Side-chain swaps in a minibinder against bacterial NusG

The site on NusG, a bacterial transcription termination and antitermination protein, poses a mixed chemical problem. Its loops and strands present phenylalanine, proline and isoleucine beside hydroxyl groups, backbone polar groups and charges of both signs, so a binder must cover nonpolar surface while accommodating polar neighbors. All structures here are computed models, and the binding outcomes are predictions drawn from them, not measurements.

Target sequence: MPKKWYAIHTYSGFEDNVKLALEERIVSSGSKKYFGEIIVPKEDVFEKGAKGGKKKVKRKFFPGYIFVKMNVNTDSWHLLKGTPKVTGFVGNQLNPVSVDESEMEKIVAQITEGVKRPKAKIEFSKGDTVKITEGPFSGFNGVIGDIRPDKSKLEVLVSIFGRATPVELDFTQVERN

Starting binder: GISFFDAIRLLARNGPRMPEVWRAMLRMLEEIGAMEGMSEDEKFRRFERLFARRMEEWLRRNR

The two are predicted to dock like this:
């Protein structure tokens, strides 16, 4: 019977602790046959270190969740639910829904690429077309006119009645089209 | 008074703290955009003036 991926809700900040605890409980209970890989989804990002240089660190991109490859049965379900700081399966607890295989493949690929080649945060170029996704200008489209990568700021030129109007935004407030 | 571009920058940075200015901007864009017999340049000048004035009023009230 093939194992499937399940999203497990944990207390935020305890994802790694839950993984370790679950691994220990699997071994001590002899339940290895029902479990496969356990993933805490992180990616490598660069942050400034104390000396002002860049340091590679892992940052969780699904806080409060882990992914567990498993066969769900009475024994494995109770073992998972009994793990400290686990709140349960995402979705229906009585009939948990597995993660779509294509979606899980994307998550695993994202993790693998991050480990091998740390992904810079979103990269923008002058002249890129973007959509503003947050703030008072949400829903507007614009063209990047200037970039301040050291401050994570963009100048987006929004057309207001035919006039290019510069709006300063964070990288997180826009999406590339 | 505050310049139009400074008013735009202030709203972009502080929008959640000034929801009435945010809503006023959207209303001005809709209402001015719907005006017939005005060129795009005339619409922009009207929006520019009204929006800068609205932000100036907000700043006066919220020192």
């Amino acid at each position: 019977m093939p194992k499937k991926w399940y999203a497990i809700h944990t207390y935020s900040g305890f994802e790694d602790n839950v993984k370790l605890a679950l691994e220990e409980r699997i071994v001590s209970s002899g339940s290895k046959k029902y479990f496969g890989e356990i993933i805490v989804p992180k990616e490598d990002v660069f942050e400034k270190g104390a000396k002002g240089g860049k340091k590679k660190v892992k940052r969780k991109f699904f806080p409060g969740y882990i992914f567990v490859k498993m066969n769900v049965n009475t024994d494995s379900w109770h073992l998972l639910k009994g793990t400290p700081k686990v709140t349960g399966f995402v979705g229906n607890q009585l009939n948990p829904v597995s993660v779509d295989e294509s979606e899980m493949e994307k998550i695993v690929a994202q993790i693998t690429e991050g480990v091998k080649r740390p992904k810079a945060k979103i990269e923008f170029s002058k002249g890129d077309t973007v959509k503003i996704t947050e703030g008072p200008f949400s829903g507007f489209n614009g063209v990047i006119g200037d970039i301040r990568p050291d401050k994570s700021k963009l100048e987006v030129l929004v057309s207001i009645f035919g006039r290019a109007t510069p709006v300063e935004l964070d990288f997180t407030q826009v999406e590339r089209n | 008074g505050i310049s139009f571009f400074d008013a735009i920058r202030l709203l972009a940075r502080n929008g959640p703290r000034m929801p009435e200015v945010w809503r006023a901007m959207l209303r001005m864009l809709e209402e001015i955009g719907a005006m017939e017999g005005m060129s795009e340049d005339e619409k922009f000048r009207r929006f520019e003036r009204l929006f800068a004035r609205r932000m100036e009023e907000w700043l006066r009230r919220n020192r």

The binder has 63 residues and meets the site with three helices; all residues numbered above 63 below belong to the target. Each design is made from the best one so far, called the parent.

Design 1. Swapping Phe4 to Tyr in helix 1 improves predicted affinity over the starting binder. The ring still rests on target Thr165 and now also hydrogen-bonds to it, a plausible source of the gain. Elsewhere, Trp22 gains a hydrogen bond to the Pro136 backbone, while Met25 leaves that proline. Tyr4 is carried forward.

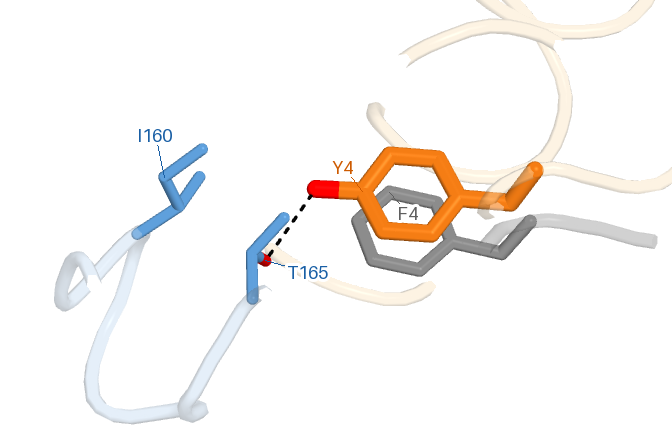
Phe4 to Tyr beside Ile160 and Thr165, with the old side chain gray, the new one orange and target residues blue. These views use one predicted model apiece and draw its polar contacts as dashes; a bond that most other predictions lack is treated as absent in the text.

Design 2. With Gly15 to Pro in helix 1, modeled binding deteriorates. Glycine only grazes target Pro136, whereas proline presses against it; Trp22 loses its hydrogen bond there and Met25 regains contact. Proline may crowd the loop or strain the helix. The parent stays.

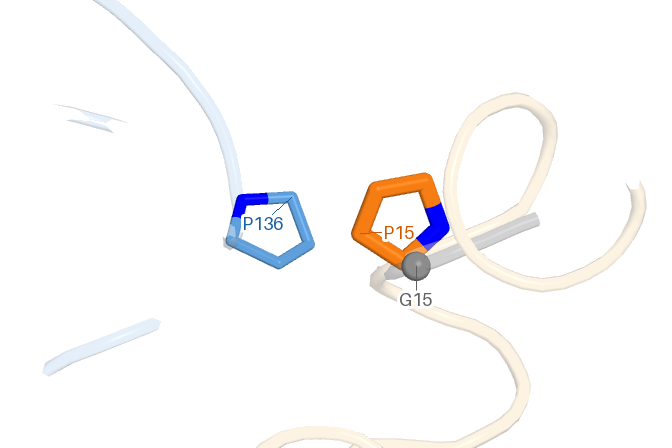
Gly15 to Pro near target Pro136, with the old binder overlaid on the new pose.

Design 3. Next to the parent, a variant with Phe5 to Tyr in helix 1, plus Leu26 to Arg and Glu30 to Arg in helix 2, is predicted to bind better. Unlike leucine, Arg26 reaches the target, hydrogen-bonding to the backbone of Pro136 and Ser138. Tyr5 keeps the contact with Pro166, and position 30 stays off the interface. Met25 returns to Pro136 as the Trp22 hydrogen bond disappears. No swap can be credited alone, and all three are kept.

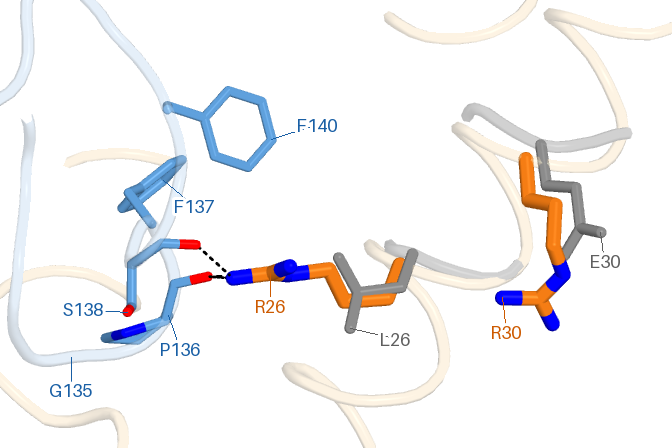
Leu26 to Arg and Glu30 to Arg, with target Pro136, Ser138 and Phe140.

Design 4. Built from this parent, the Asn14 to His variant is computed to be neither stronger nor weaker. Neither side chain at this helix 1 position steadily engages the target, and Asn14 remains.

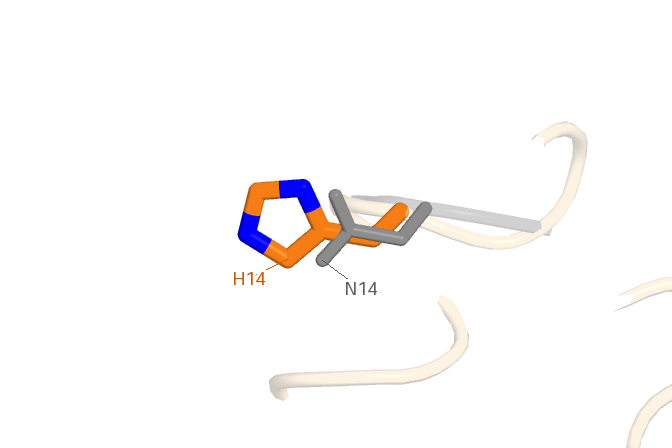
Asn14 to His, with no target residue near enough to draw.

Design 5. Phe44 to Ala in helix 3 brings a decline in predicted affinity. Alanine still touches target Arg163 but no longer reaches Ile160, and Met25 leaves Pro136. A new salt bridge from Glu48 to Arg163 apparently cannot repay the lost nonpolar coverage. The swap is dropped.

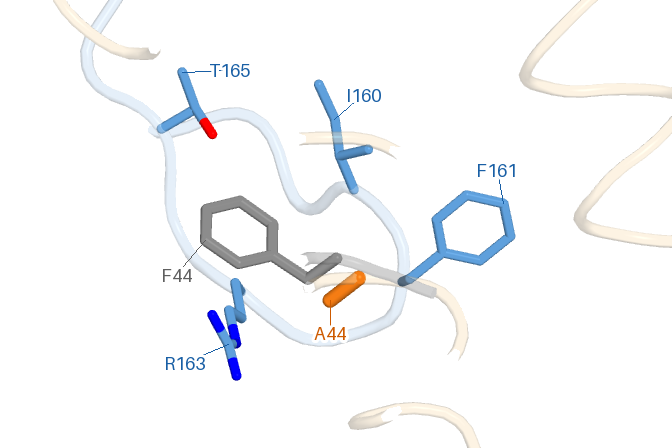
Phe44 to Ala among target Ile160, Phe161 and Arg163.

Design 6. With Leu11 to His and Gly15 to Ser in helix 1, and Asp41 to Gly in helix 3, modeled binding deteriorates sharply. His11 retains target Pro136 but loses Phe137, Ser15 meets Pro136, and Gly41 forfeits the salt bridge to Arg163. Trp22 also leaves Gly135. Added polarity against a nonpolar loop may contribute, though the effects are not separable. None is kept.

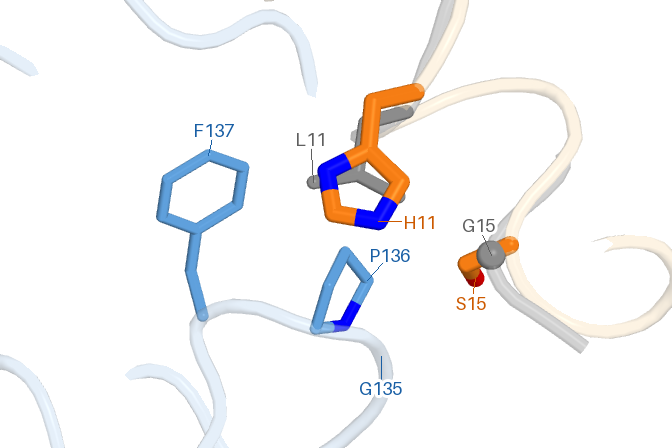
Leu11 to His and Gly15 to Ser by target Pro136 and Phe137, with the old binder overlaid on the new pose.

Design 7. Compared with the parent, a variant with Arg26 to His, Leu29 to Glu and Arg45 to Leu is expected to bind worse. His26 keeps the hydrogen bond to target Pro136, loses that to Ser138 and touches Phe140. Glu29 lays a helix 2 carboxylate against Phe140 and Phe161, probably at a desolvation cost that leucine avoids. Position 45, in helix 3, has no stable contact either way. The parent stands.

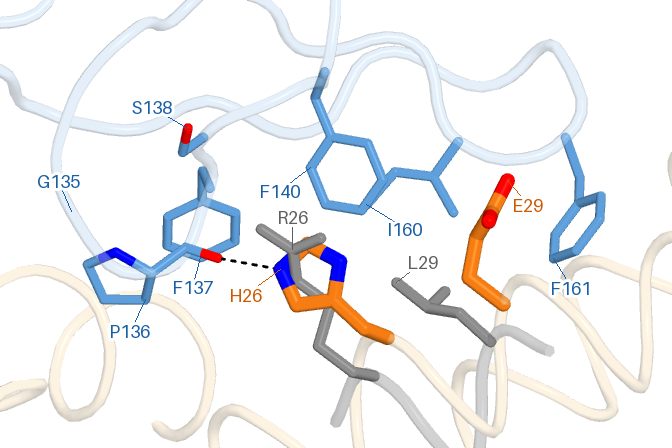
Arg26 to His and Leu29 to Glu near target Pro136, Phe140 and Phe161.

Design 8. The Arg26 to Gln variant is predicted to be about as strong a binder as its parent. Glutamine gives up the backbone hydrogen bonds and merely brushes target Pro136, suggesting that those bonds add little net affinity. Arg26 is retained.

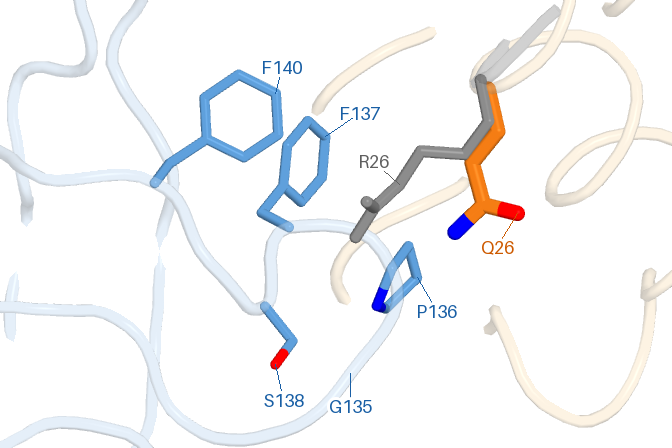
Arg26 to Gln beside target Pro136 and Ser138.

Design 9. Tyr5 to Asp, Ile8 to Leu and Leu11 to Val, all in helix 1, produce a large decline in predicted affinity. Leu8 preserves the contacts with target Phe137 and Thr165, but Asp5 loses Pro166 and the shorter Val11 loses Phe137. Tyr4 also releases Thr165, so the helix seems to loosen broadly. The swaps are discarded.

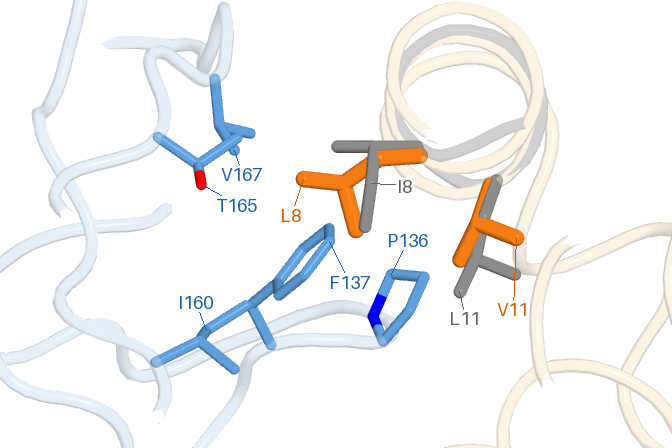
Ile8 to Leu and Leu11 to Val near target Pro136, Phe137 and Thr165, with the old binder overlaid on the new pose.

Design 10. With Ile8 to Phe, Arg26 to Leu and Leu29 to His, computed binding deteriorates. Phe8 additionally reaches target Val158, Ile160 and Val167, Leu26 trades hydrogen bonds for contact with Phe140, and His29 adds Ile160. The salt bridge from Arg13 to Glu168 is lost. Wider contact need not mean a better fit, and extra bulk or a polar ring may sit poorly here. The parent stays.

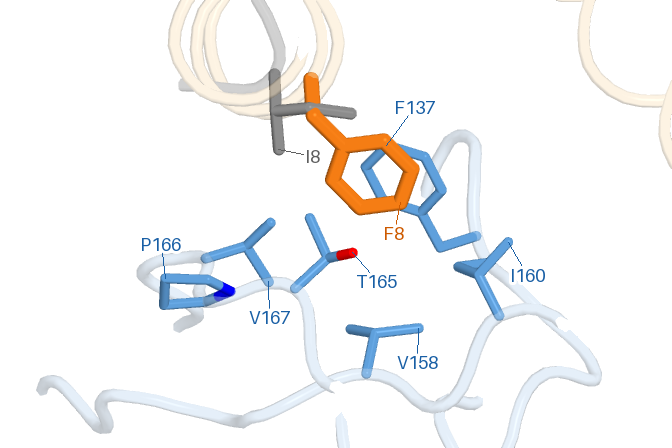
Ile8 to Phe among target Phe137, Val158, Ile160, Thr165 and Val167.

Design 11. Next to the present parent, the Gly15 to Pro variant is again predicted to bind worse. Proline once more turns a glancing contact with target Pro136 into a close one. This parent has no Trp22 hydrogen bond to lose, which points toward crowding or backbone strain. Gly15 remains.

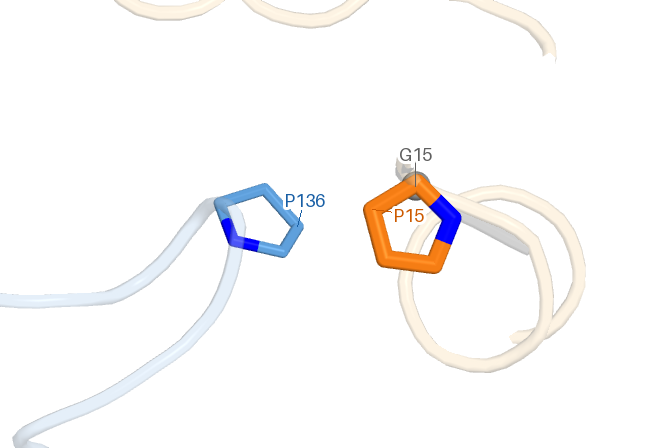
Gly15 to Pro beside target Pro136.

Design 12. The Lys43 to Ile variant, altered in helix 3, is by far the weaker binder in the prediction. Lysine lies against target Phe161, presumably through its flexible methylene chain. The variant cannot be placed reliably on the target, so its contacts offer no explanation. Lys43 stays.

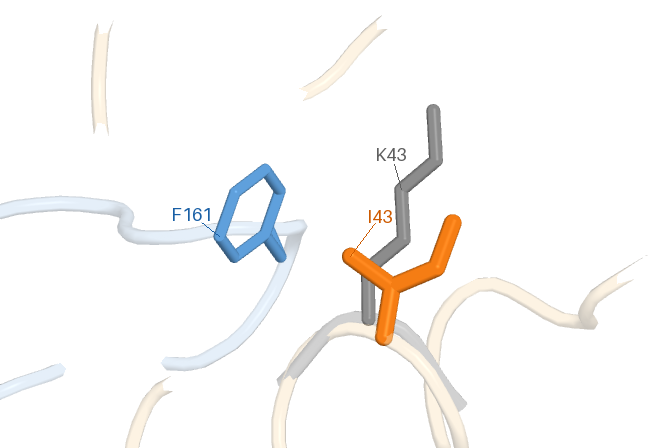
Lys43 to Ile near target Phe161, with the variant overlaid on the parent's pose.

Design 13. Glu40 to Asp in helix 3 yields no real departure from the parent's predicted affinity. Both acids lean on target Phe161, so the shorter chain appears sufficient. Glu40 is retained.

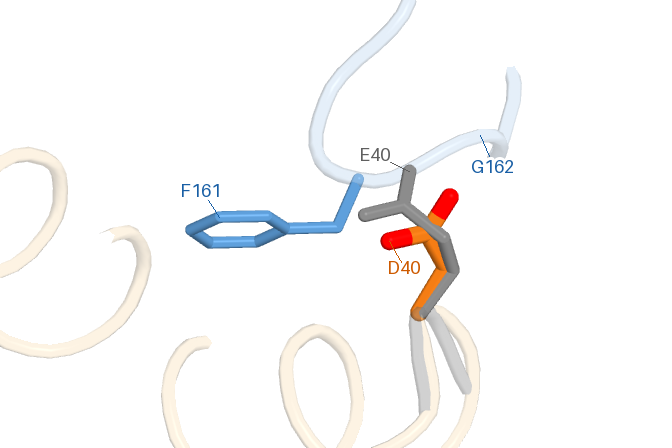
Glu40 to Asp beside target Phe161 and Gly162.

Design 14. With Tyr4 to Trp and Leu11 to Asp in helix 1, and Ile32 to Val in helix 2, modeled binding deteriorates severely. The parent uses these positions to hold target Thr165, the Pro136–Phe137 pair and Phe161, respectively. No dependable complex emerges for the variant, so a penalty for charge at position 11 is only a conjecture. None is kept.

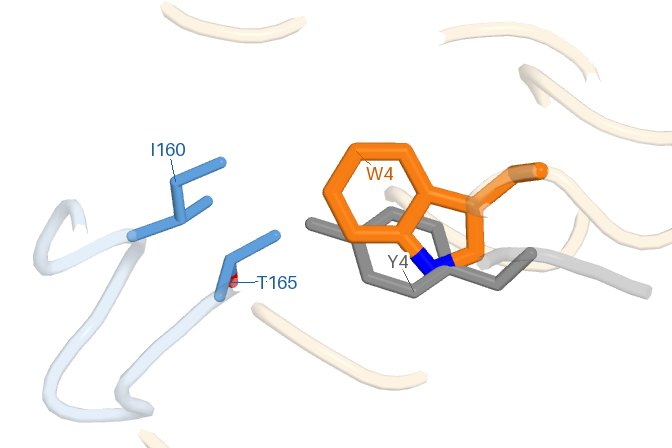
Tyr4 to Trp near target Ile160 and Thr165.

Design 15. Relative to the parent, a variant with Arg13 to Tyr in helix 1, plus Asp41 to Arg and Phe47 to Trp in helix 3, is expected to bind worse. Trp47 covers target Ile160 and Phe161 as phenylalanine does, but the salt bridges to Glu168 and Arg163 vanish, and Ala12 leaves Phe137. Lost charge pairing may contribute. The parent stands.

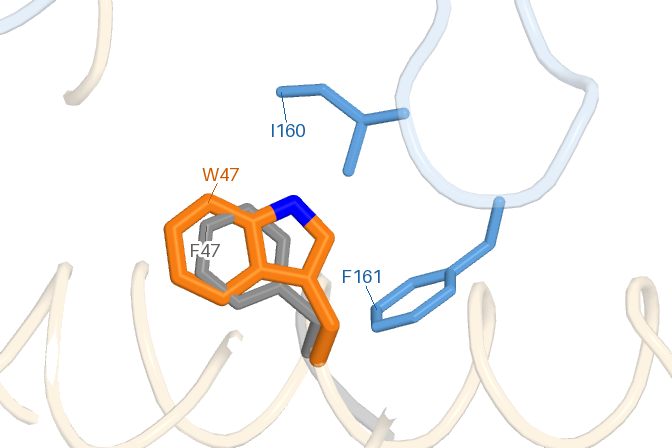
Phe47 to Trp beside target Ile160 and Phe161.

Design 16. Built with Arg26 to Phe, Leu29 to Tyr and Arg45 to Glu, this variant is computed to be much the weaker binder. Phe26 exchanges hydrogen bonds for contact with target Phe140, Tyr29 adds Ile160, and Glu45 only skims Arg163. Two new rings may crowd Phe140, although the contacts do not explain so large a loss. The swaps are dropped.

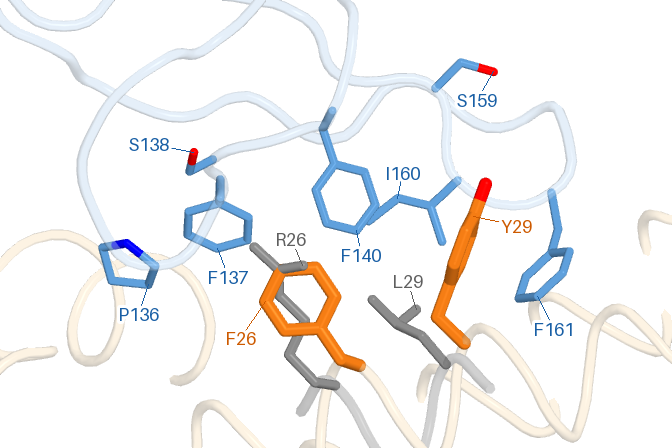
Arg26 to Phe and Leu29 to Tyr near target Phe140, Ile160 and Phe161.

Design 17. Pro16 to Lys in helix 1, with Phe44 to Met and Ala52 to Arg in helix 3, gives an improvement in predicted affinity. Flexible Met44 keeps target Ile160 and Arg163 and adds Phe161, while Glu48 replaces Asp41 as the salt-bridge partner of Arg163. Positions 16 and 52 remain off the interface but could affect helix stability. The gain belongs to the set, which is carried forward.

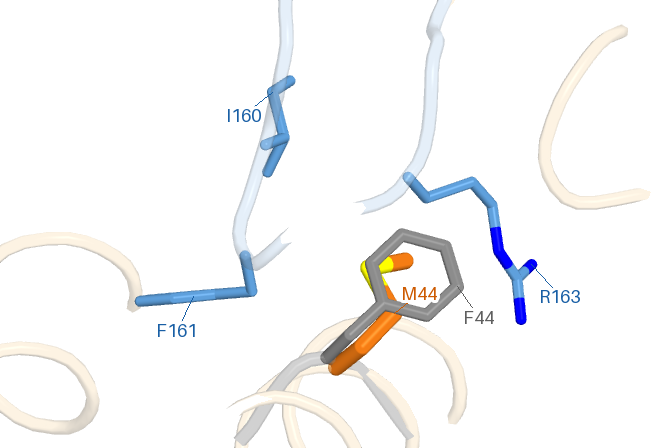
Phe44 to Met among target Ile160, Phe161 and Arg163, with the old binder overlaid on the new pose.

Design 18. With Met25 to Arg and Ile32 to Leu in helix 2, and Ser39 to Gln in a loop, modeled binding deteriorates greatly. In the parent, Met25 covers target Pro136 and Phe137, Ile32 meets Phe161, and Ser39 makes no lasting contact. Burying a charge at position 25 could be costly, but the variant's placement is too uncertain to tell. The parent stays.

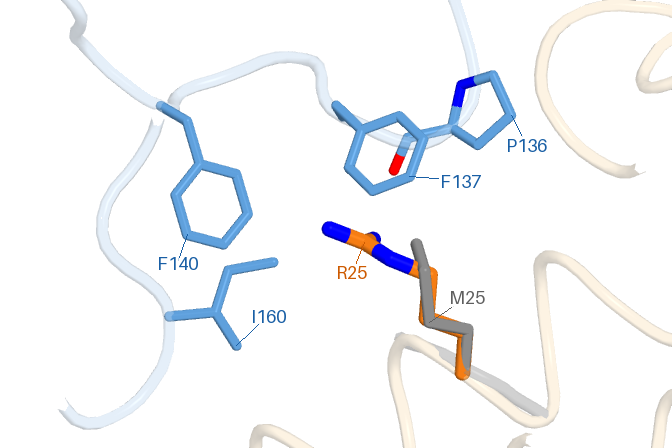
Met25 to Arg near target Pro136 and Phe137, with the variant overlaid on the parent's pose.

The best overall is design 17, which carries Tyr4, Tyr5, Lys16, Arg26, Arg30, Met44 and Arg52. Its interface is modeled with confidence, and it is predicted to bind far better than the start.

Final binder: GISYYDAIRLLARNGKRMPEVWRAMRRMLREIGAMEGMSEDEKMRRFERLFRRRMEEWLRRNR

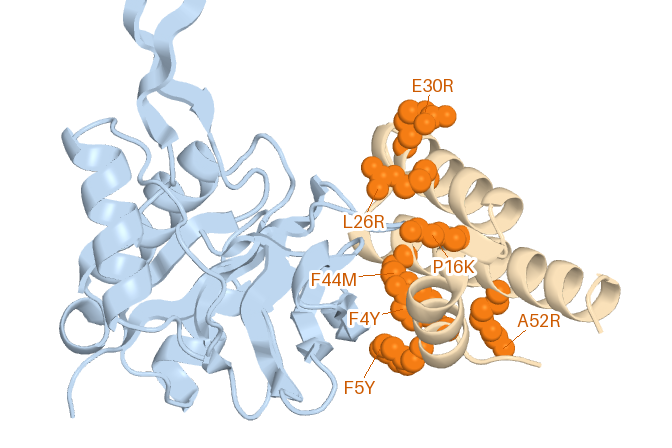
The final complex, with the target pale blue, the binder pale orange and side chains that differ from the start as orange spheres.

The predictions favor fitted nonpolar coverage of two target patches. Binder Ile8, Leu11, Ala12, Trp22 and Met25 surround Pro136 and Phe137, while Leu29, Ile32, Met44 and Phe47 cover Phe140, Ile160 and Phe161, flanked by Lys43 and either acid at position 40. At the rim, they favor Tyr4 for its hydrogen bond to Thr165 and, less certainly, a ring at position 5, Arg13 opposite Glu168 and a helix 3 acid opposite Arg163. Position 26 accepts arginine or glutamine.

They disfavor proline at 15, isoleucine at 43 and truncation to alanine at 44. On evidence from combined swaps only, they also disfavor polar or charged residues at 11, 25 and 29, and added aromatic bulk at 8, 26 and 29.